The target is the molybdopterin synthase sulfur carrier subunit from Rhodothermales.

Target sequence: MTVRVLLFDVLRREVGASEVTAEVPDGGTGADLLDQLAEAHAPVARHRPVVRLAVNRRYVPAETPLADGDEVALITPVSGG

Starting antibody Fv, with its heavy chain (HC) and light chain (LC) each numbered sequentially: VH: QVQLQESGPGLVKPSETLSLTCTVSGFSVIAYRLHWVRQAPGKGLEWLGVIYYGVYTIYNTPFTSRLTISVDTSKNQFSLKLSSVTAADTAVYYCAREFMSAFVHWGQGTLVTVSS VL: EIVLTQSPDFQSVTPKEKVTITCRASQSVRSALHWYQQKPDQSPKLLIKHASTLQSGIPSRFSGSGSGTDFTLTINSLEAEDAATYYCQQYLSLPYTFGQGTKLEIK

Modelled complex:
């Protein structure tokens, strides 16, 4: 399945895009999506310990199952360096 | 390319601490869920625990009082320490990276024998 | 803890035959189940992920099916190099657990 991934702040700047797409297996989770994005985008891997997920505008645990067409946002703390 | 390699002493005396290191390449230890799995000779696979993103650990219940998993970010390594070992802890120990919920990448495994 | 029980424990098989191995979970794992192959003195190798998805680089004679509590690994036309021990693994919840293994030998 394909999900839209919104990037903000340090991730947006360092990846060089405000939105990317990810392919996640049916029944896959936010953690699966983050694995793929960390492999594809070095900035996501560097910030991984502090990245949080929002799905359809709600903060969710990484283990949350994703659905086709979900809008995912990667959020980092404002105090990051 | 993604690689993992276990290292450490192959022989540990009873009551002492088993200590292993997994050296990785092709990825950062803080970016993924990283696991230890063991296999006693002639037996099946046993999940020991995981370290999430360099900081968050979960251990299998029988090991919560004896097991420590940690990272060394500067060396891109993660480690296992198992205290108060007995002969029952004799096994091949594997480190593994979880990727998209599966253990796609494993180390080669290292045999640790607990014997006086 | 979710217990996985494989069947059979051991099977002696002839090349080119169809082989099936089953895995039963003590409670529903939905489709959160993988299959691994392990040859002597080697680390496990992922074969099937998410109950039925063939891992990249794995021959198409391997397939997986099932959901809930009952899962099957099928080798459609057995080859000699398929002699190994096969493990199912659930990833619905921690602790991750493995089946006890099914050893296949070639006649």
């Amino acid at each position: 399945m394909t999900v839209r991934v919104l990037l903000f702040d340090v991730l947006r700047r360092e990846v060089g895009a405000s939105e990317v797409t990810a392919e996640v297996p049916d029944g896959g989770t936010g953690a699966d999506l983050l694995d793929q994005l960390a492999e594809a985008h070095a900035p996501v891997a560097r910030h991984r310990p502090v990245v949080r997920l929002a799905v359809n505008r709600r903060y969710v645990p990484a283990e949350t199952p994703l659905a086709d067409g979900d809008e995912v946002a990667l959020i980092t703390p404002v105090s990051g360096g | 390319q993604v690689q993992l390699q276990e290292s450490g002493p192959g022989l540990v005396k009873p009551s002492e601490t088993l200590s292993l290191t997994c050296t990785v390449s092709g990825f950062s230890v803080i970016a993924y869920r990283l696991h230890w799995v063991r296999q006693a000779p002639g037996k099946g696979l046993e999940w020991l625990g995981v370290i999430y993103y360099g900081v968050y650990t979960i251990y299998n219940t029988p090991f919560t009082s004896r097991l420590t998993i940690s990272v060394d970010t500067s060396k891109n390594q993660f480690s296992l320490k198992l205290s108060s070992v007995t002969a029952a802890d004799t096994a091949v120990y594997y480190c593994a990276r979880e990727f998209m919920s599966a253990f796609v990448h494993w180390g080669q495994g290292t045999l640790v024998t607990v014997s006086s | 803890e979710i217990v996985l029980t494989q069947s059979p424990d051991f099977q002696s098989v002839t090349p080119k035959e169809k082989v099936t191995i089953t895995c039963r979970a003590s409670q529903s794992v939905r489709s959160a189940l993988h299959w691994y192959q392990q040859k002597p003195d080697q680390s496990p190798k992922l074969l099937i992920k998410h109950a039925s998805t063939l891992q990249s680089g794995i021959p198409s004679r391997f397939s997986g099916s099932g959901s809930g509590t009952d899962f099957t690994l099928t080798i459609n036309s057995l080859e000699a190099e398929d002699a190994a021990t096969y493990y199912c693994q659930q990833y619905l919840s921690l602790p991750y657990t493995f089946g006890q293994g099914t050893k296949l030998e070639i006649k």

All structures and binding outcomes here are model predictions, so experiments might show something different.

With HC A31I and HC E98R, predicted binding comes out far weaker than for the starting design, our first baseline. HC Ile31 rests against target Arg48 where alanine met Ala45, and HC Arg98 replaces a glancing contact with target Asp35 by a salt bridge to Asp32. The antibody shifts, however, and HC Tyr32 loses its hold on target Asp35, Ala38 and Glu39, which may outweigh the new charge pairing.

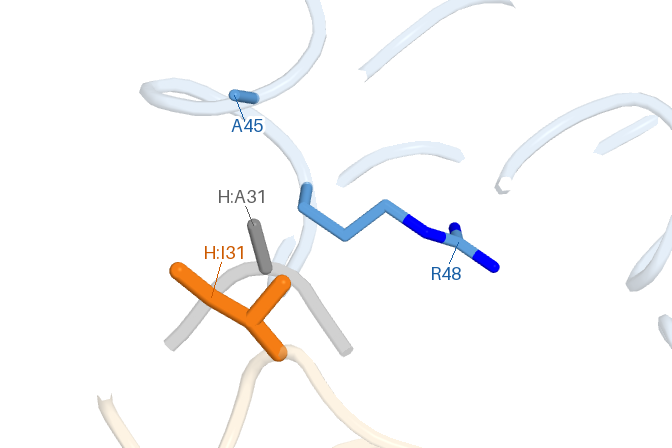
HC A31I near target Ala45 and Arg48, with the old side chain gray, the new one orange and target residues blue. Dashes in these pictures mark polar contacts in a single prediction; the discussion ignores those that don't recur across predictions.

If the binder takes HC F99Y and LC S93G, its complex is predicted to form far less readily than the baseline's. HC Phe99 lies against target Asp35, Gln36 and Glu39, while LC Ser93 has no lasting contact. The mutant cannot be placed reliably, so an awkward hydroxyl and a loosened LC loop both remain possible causes.

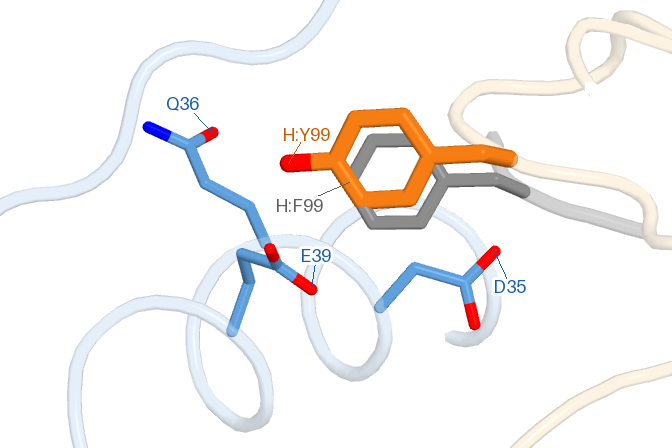
HC F99Y beside target Asp35, Gln36 and Glu39.

Modelled binding by the HC Y53Q, HC S101A mutant trails the baseline's by a wide margin, and its pose is uncertain. The edits remove a tyrosine that packs and hydrogen-bonds with target Arg48 and a serine hydroxyl that bonds to target Asp32. Either loss could matter.

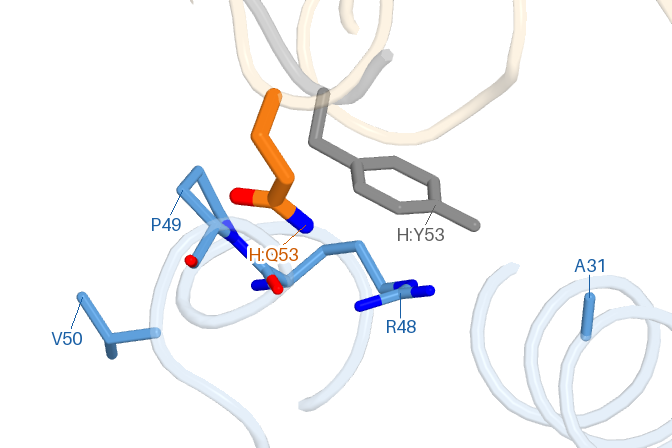
HC Y53Q laid onto the baseline pose, near target Arg48, Pro49 and Val50.

Following HC S101K, the binder is expected to hold the target less tightly than the baseline does. Serine hydrogen-bonds to target Asp32 through both backbone and side chain, whereas lysine offers packing and a salt bridge. The pose moves, pulling HC Tyr32 off target Ala38 and Glu39. The longer side chain seems to fit poorly despite its complementary charge.

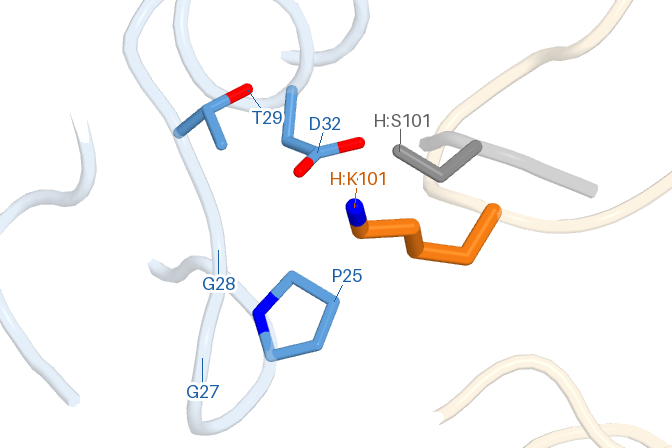
HC S101K with target Pro25, Thr29 and Asp32.

Next, HC R33W with HC E98Y versus the baseline: the mutant binds far more weakly in the prediction. HC Arg33 forms salt bridges to target Asp32 and Asp35, but tryptophan finds no steady partner. HC Tyr98 only grazes target Asp35, as glutamate did. The pose also shifts, costing HC Tyr53 its hydrogen bond to target Arg48, so the added rings appear to bring bulk without useful packing.

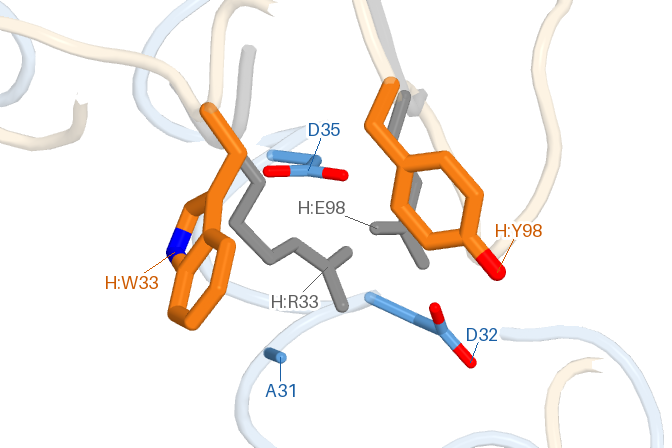
HC R33W and HC E98Y near target Ala31, Asp32 and Asp35.

The HC Y52F, HC F99W mutant, set against the baseline, is a far weaker predicted binder, with no dependable pose. HC Tyr52 merely brushes target Glu63, while HC Phe99 sits on the helix bearing target Asp35, Gln36 and Glu39. Tryptophan may be too large there, though the pair does not separate the edits.

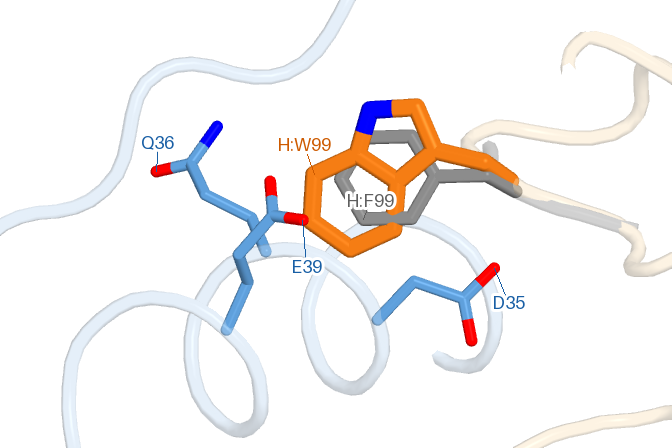
HC F99W laid onto the baseline pose, with target Asp35, Gln36 and Glu39.

With HC R33K, computed binding comes out stronger than for the baseline. This CDR-H1 position gives up its salt bridges to target Asp32 and Asp35 and pairs with Glu63 instead. HC Ala31 gains a backbone hydrogen bond to target Arg48, although HC Tyr32 loses contact with target Ala38. The slimmer cation may let the loop settle more favorably. This mutant becomes the baseline.

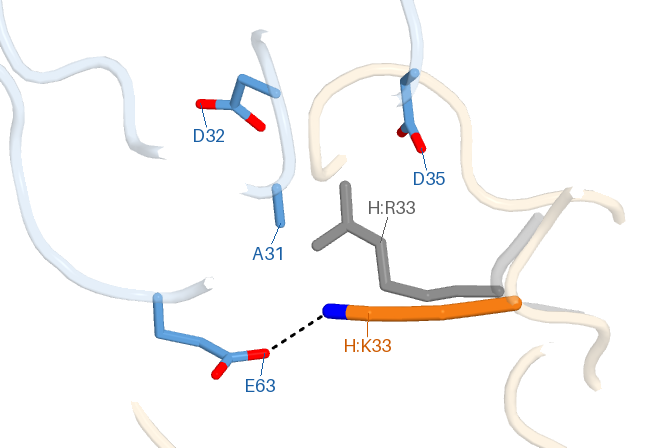
HC R33K among target Ala31, Asp32, Asp35 and Glu63.

If this new baseline undergoes HC S101K, the complex is expected to form far less readily. Serine again starts out hydrogen-bonded to target Asp32, and this time the mutant has no trustworthy placement. Losses in both backgrounds suggest that this CDR-H3 site suits a small hydrogen-bond donor.

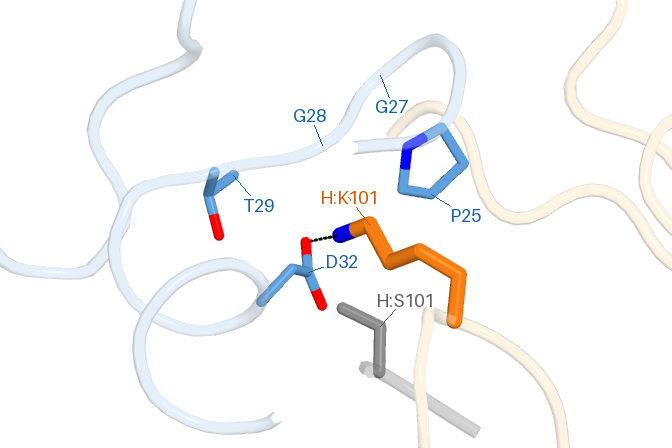
HC S101K beside target Pro25, Gly27, Gly28, Thr29 and Asp32.

Predicted binding by the HC M100H mutant falls far behind the baseline's. Methionine nestles against target Pro25 and Asp32, and its backbone bonds to Asp35. The new contacts are unresolved, but a rigid, polar imidazole plausibly cannot copy the fit of a flexible, nonpolar chain.

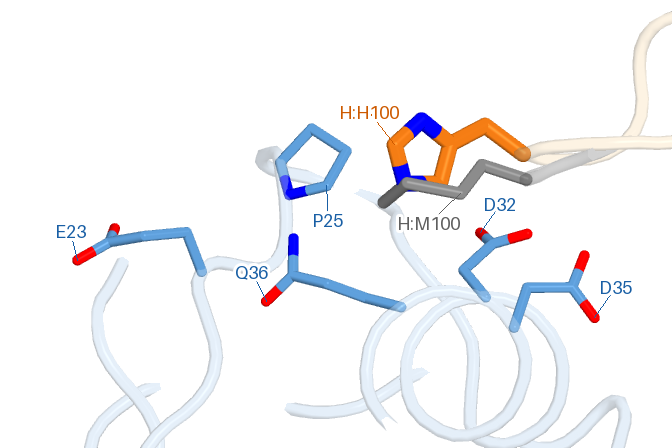
HC M100H overlaid on the baseline pose, near target Pro25, Asp32 and Asp35.

Following HC R97H, the binder is predicted to bind far less tightly than the baseline, and no clear pose emerges. HC Arg97 forms a salt bridge with target Glu39. Histidine is shorter and mostly uncharged at neutral pH, so it probably cannot sustain that pairing.

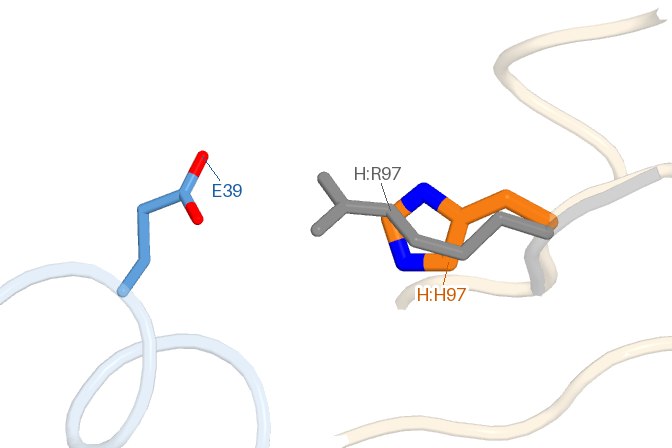
HC R97H laid onto the baseline pose, with target Glu39.

Now HC Y53M with LC H50I versus the baseline: modelled binding is far weaker. HC Tyr53 hydrogen-bonds to target Arg48 and lies against both it and Pro49, while LC His50 skims target Asp26 and Gly27. Losing the tyrosine is a plausible cause, but with paired edits and an uncertain pose the blame cannot be assigned.

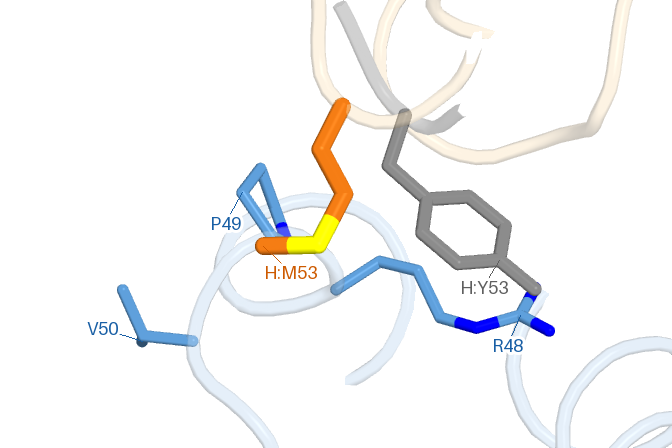
HC Y53M overlaid on the baseline pose, beside target Arg48, Pro49 and Val50.

The HC A31M, HC F99K mutant, set against the baseline, is computed to be a far weaker binder. HC Ala31 touches target Ala45 and bonds through its backbone to Arg48, and methionine may crowd that spot. Lysine at HC 99 complements target Asp35 and Glu39 in charge but removes the ring that rests on them. No reliable pose is available to test either idea.

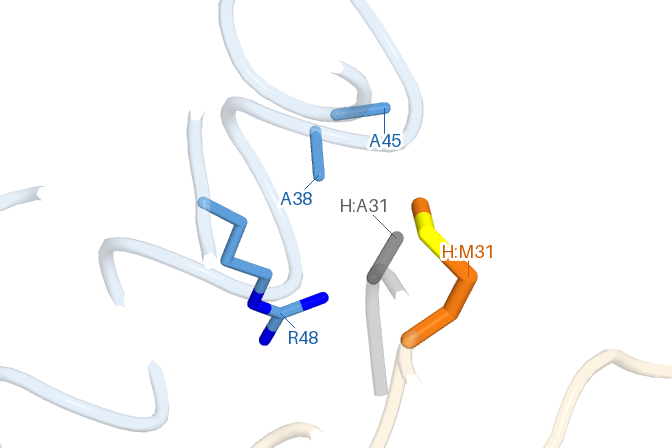
HC A31M near target Ala38, Ala45 and Arg48.

With HC K33R and HC V104D, predicted binding comes out far weaker than for the baseline. Arginine leaves target Glu63 and returns to Asp32 and Asp35, while neither residue at HC 104 makes steady contact. HC Tyr32 loses contacts with target Asp35 and Glu39, and HC Glu98 comes close to the like-charged target Asp32. Undoing HC R33K likely explains part of the drop, and the aspartate may add to it indirectly.

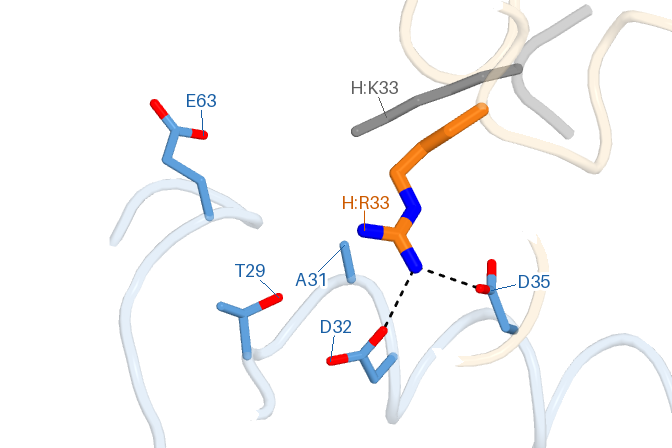
HC K33R among target Ala31, Asp32, Asp35 and Glu63.

If the binder takes HC K33Y and HC M100R, its complex is modelled as forming far less readily than the baseline's, with no settled geometry. The edits remove the charge that pairs with target Glu63 and the methionine that contacts target Pro25 and Asp32. Adding arginine near an acidic patch apparently does not compensate.

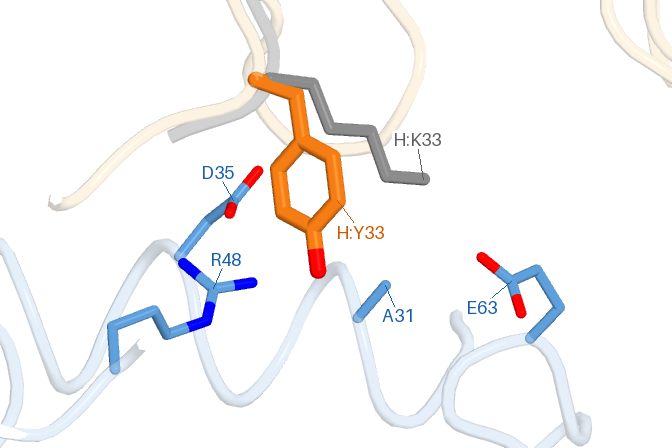
HC K33Y laid onto the baseline pose, near target Asp35, Arg48 and Glu63.

Computed binding by the LC H50D mutant lags far behind the baseline's. This CDR-L2 histidine only lightly touches target Asp26 and Gly27. The mutant's placement is unclear, but repulsion between the new carboxylate and target Asp26 would explain why so peripheral a position matters.

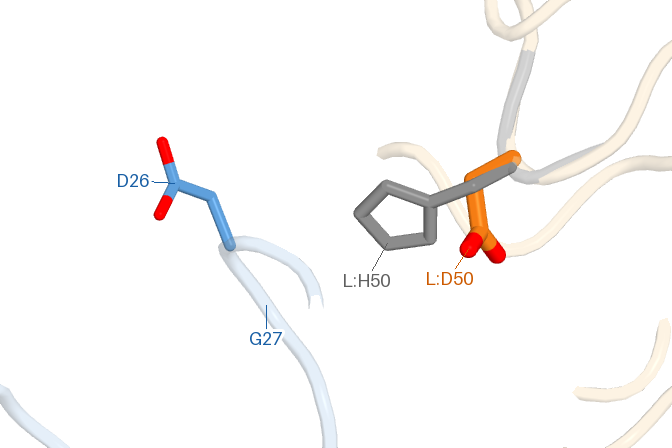
LC H50D overlaid on the baseline pose, with target Asp26 and Gly27.

Following HC Y32F, the binder is expected to grip the target more tightly than the baseline does. Tyrosine contacts target Asp35 and hydrogen-bonds to the backbone of Asp35 and Glu39. Phenylalanine forgoes those bonds and lies across target Asp35, Ala38 and Glu39, suggesting that a well-seated ring is worth more on this helix than the hydroxyl. The edit joins HC R33K in the baseline.

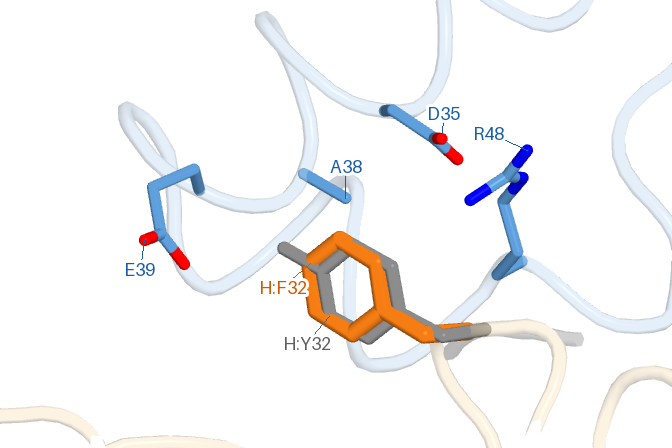
HC Y32F with target Asp35, Ala38, Glu39 and Arg48.

Then HC S28I with HC Y52F versus the baseline: the mutant is predicted to bind tighter. HC Ser28 has no stable contact, whereas isoleucine reaches target Ala45 and Arg46. HC 52 makes no steady contact before or after. The added nonpolar packing is the visible explanation, although neither edit is tested alone. Both are carried forward.

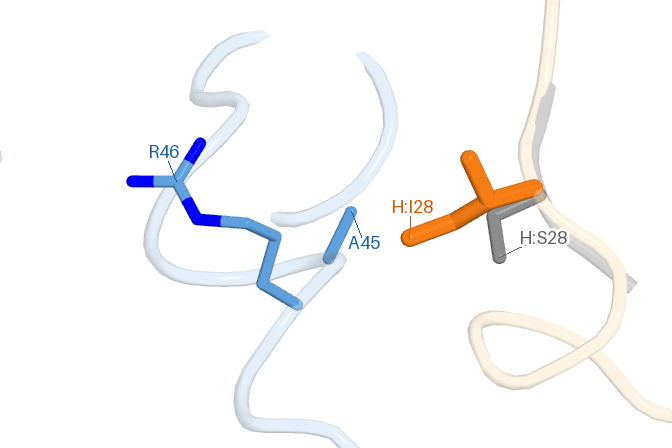
HC S28I beside target Ala45 and Arg46.

The HC F32L mutant, set against this baseline, is a far weaker predicted binder and cannot be positioned with confidence. Leucine is still hydrophobic but lacks the flat ring that covers target Asp35, Ala38 and Glu39. Since tyrosine and phenylalanine both support a defined complex, aromatic shape seems to matter here.

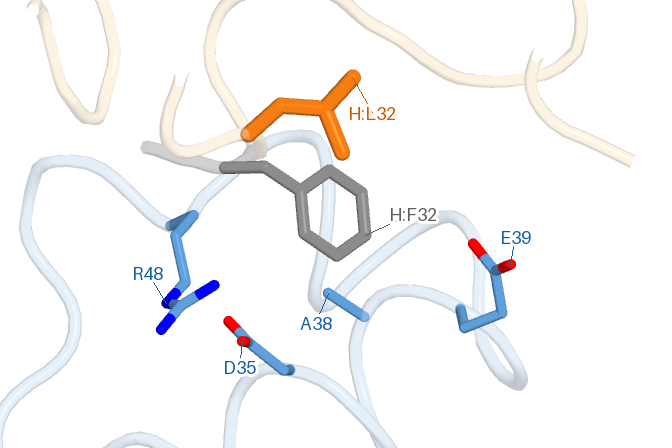
HC F32L laid onto the baseline pose, near target Asp35, Ala38 and Glu39.

The best design overall carries HC S28I, Y32F, R33K and Y52F, with the LC unchanged. It is predicted to bind far better than the start, and its interface is modelled with confidence.

Final sequence: VH: QVQLQESGPGLVKPSETLSLTCTVSGFIVIAFKLHWVRQAPGKGLEWLGVIFYGVYTIYNTPFTSRLTISVDTSKNQFSLKLSSVTAADTAVYYCAREFMSAFVHWGQGTLVTVSS VL: EIVLTQSPDFQSVTPKEKVTITCRASQSVRSALHWYQQKPDQSPKLLIKHASTLQSGIPSRFSGSGSGTDFTLTINSLEAEDAATYYCQQYLSLPYTFGQGTKLEIK

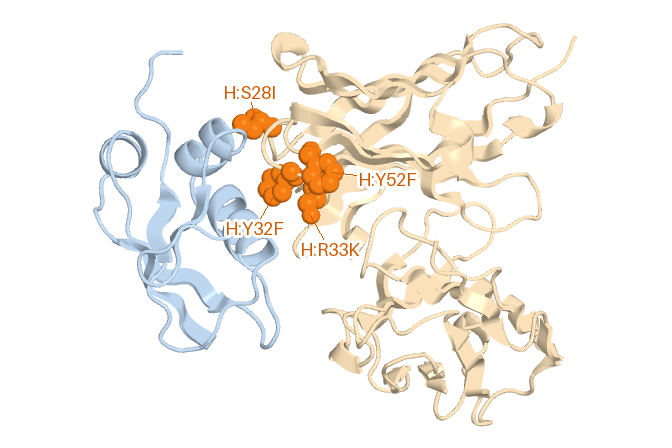
The whole final complex, with the target pale blue, the binder pale orange and side chains that differ from the start as orange spheres.

The predictions favor a binder that meets the target's acidic helix with aromatic packing and well-placed polar groups. Phenylalanines at HC 32 and 99 cover the stretch from target Asp35 to Glu39, and HC Arg97 pairs with Glu39. The small HC Ser101 hydrogen-bonds to target Asp32, while the flexible HC Met100 fits against target Pro25 and Asp32. On the neighboring patch, from target Ala45 to Pro49, they favor nonpolar side chains (HC Ile28, Ile30, Ala31 and Val55), with HC Tyr53 offering both ring and hydroxyl to target Arg48. Lysine is preferred to arginine at HC 33, although its bridge to target Glu63 is not among the final design's contacts.

The predictions disfavor lysine at HC 101, histidine at HC 97 or 100, leucine at HC 32 and aspartate at LC 50. Replacing HC Ala31, Tyr53 or Phe99 also looks risky, though that evidence comes only from paired edits. Acidic as this surface is, they favor keeping a close fit over simply adding positive charge.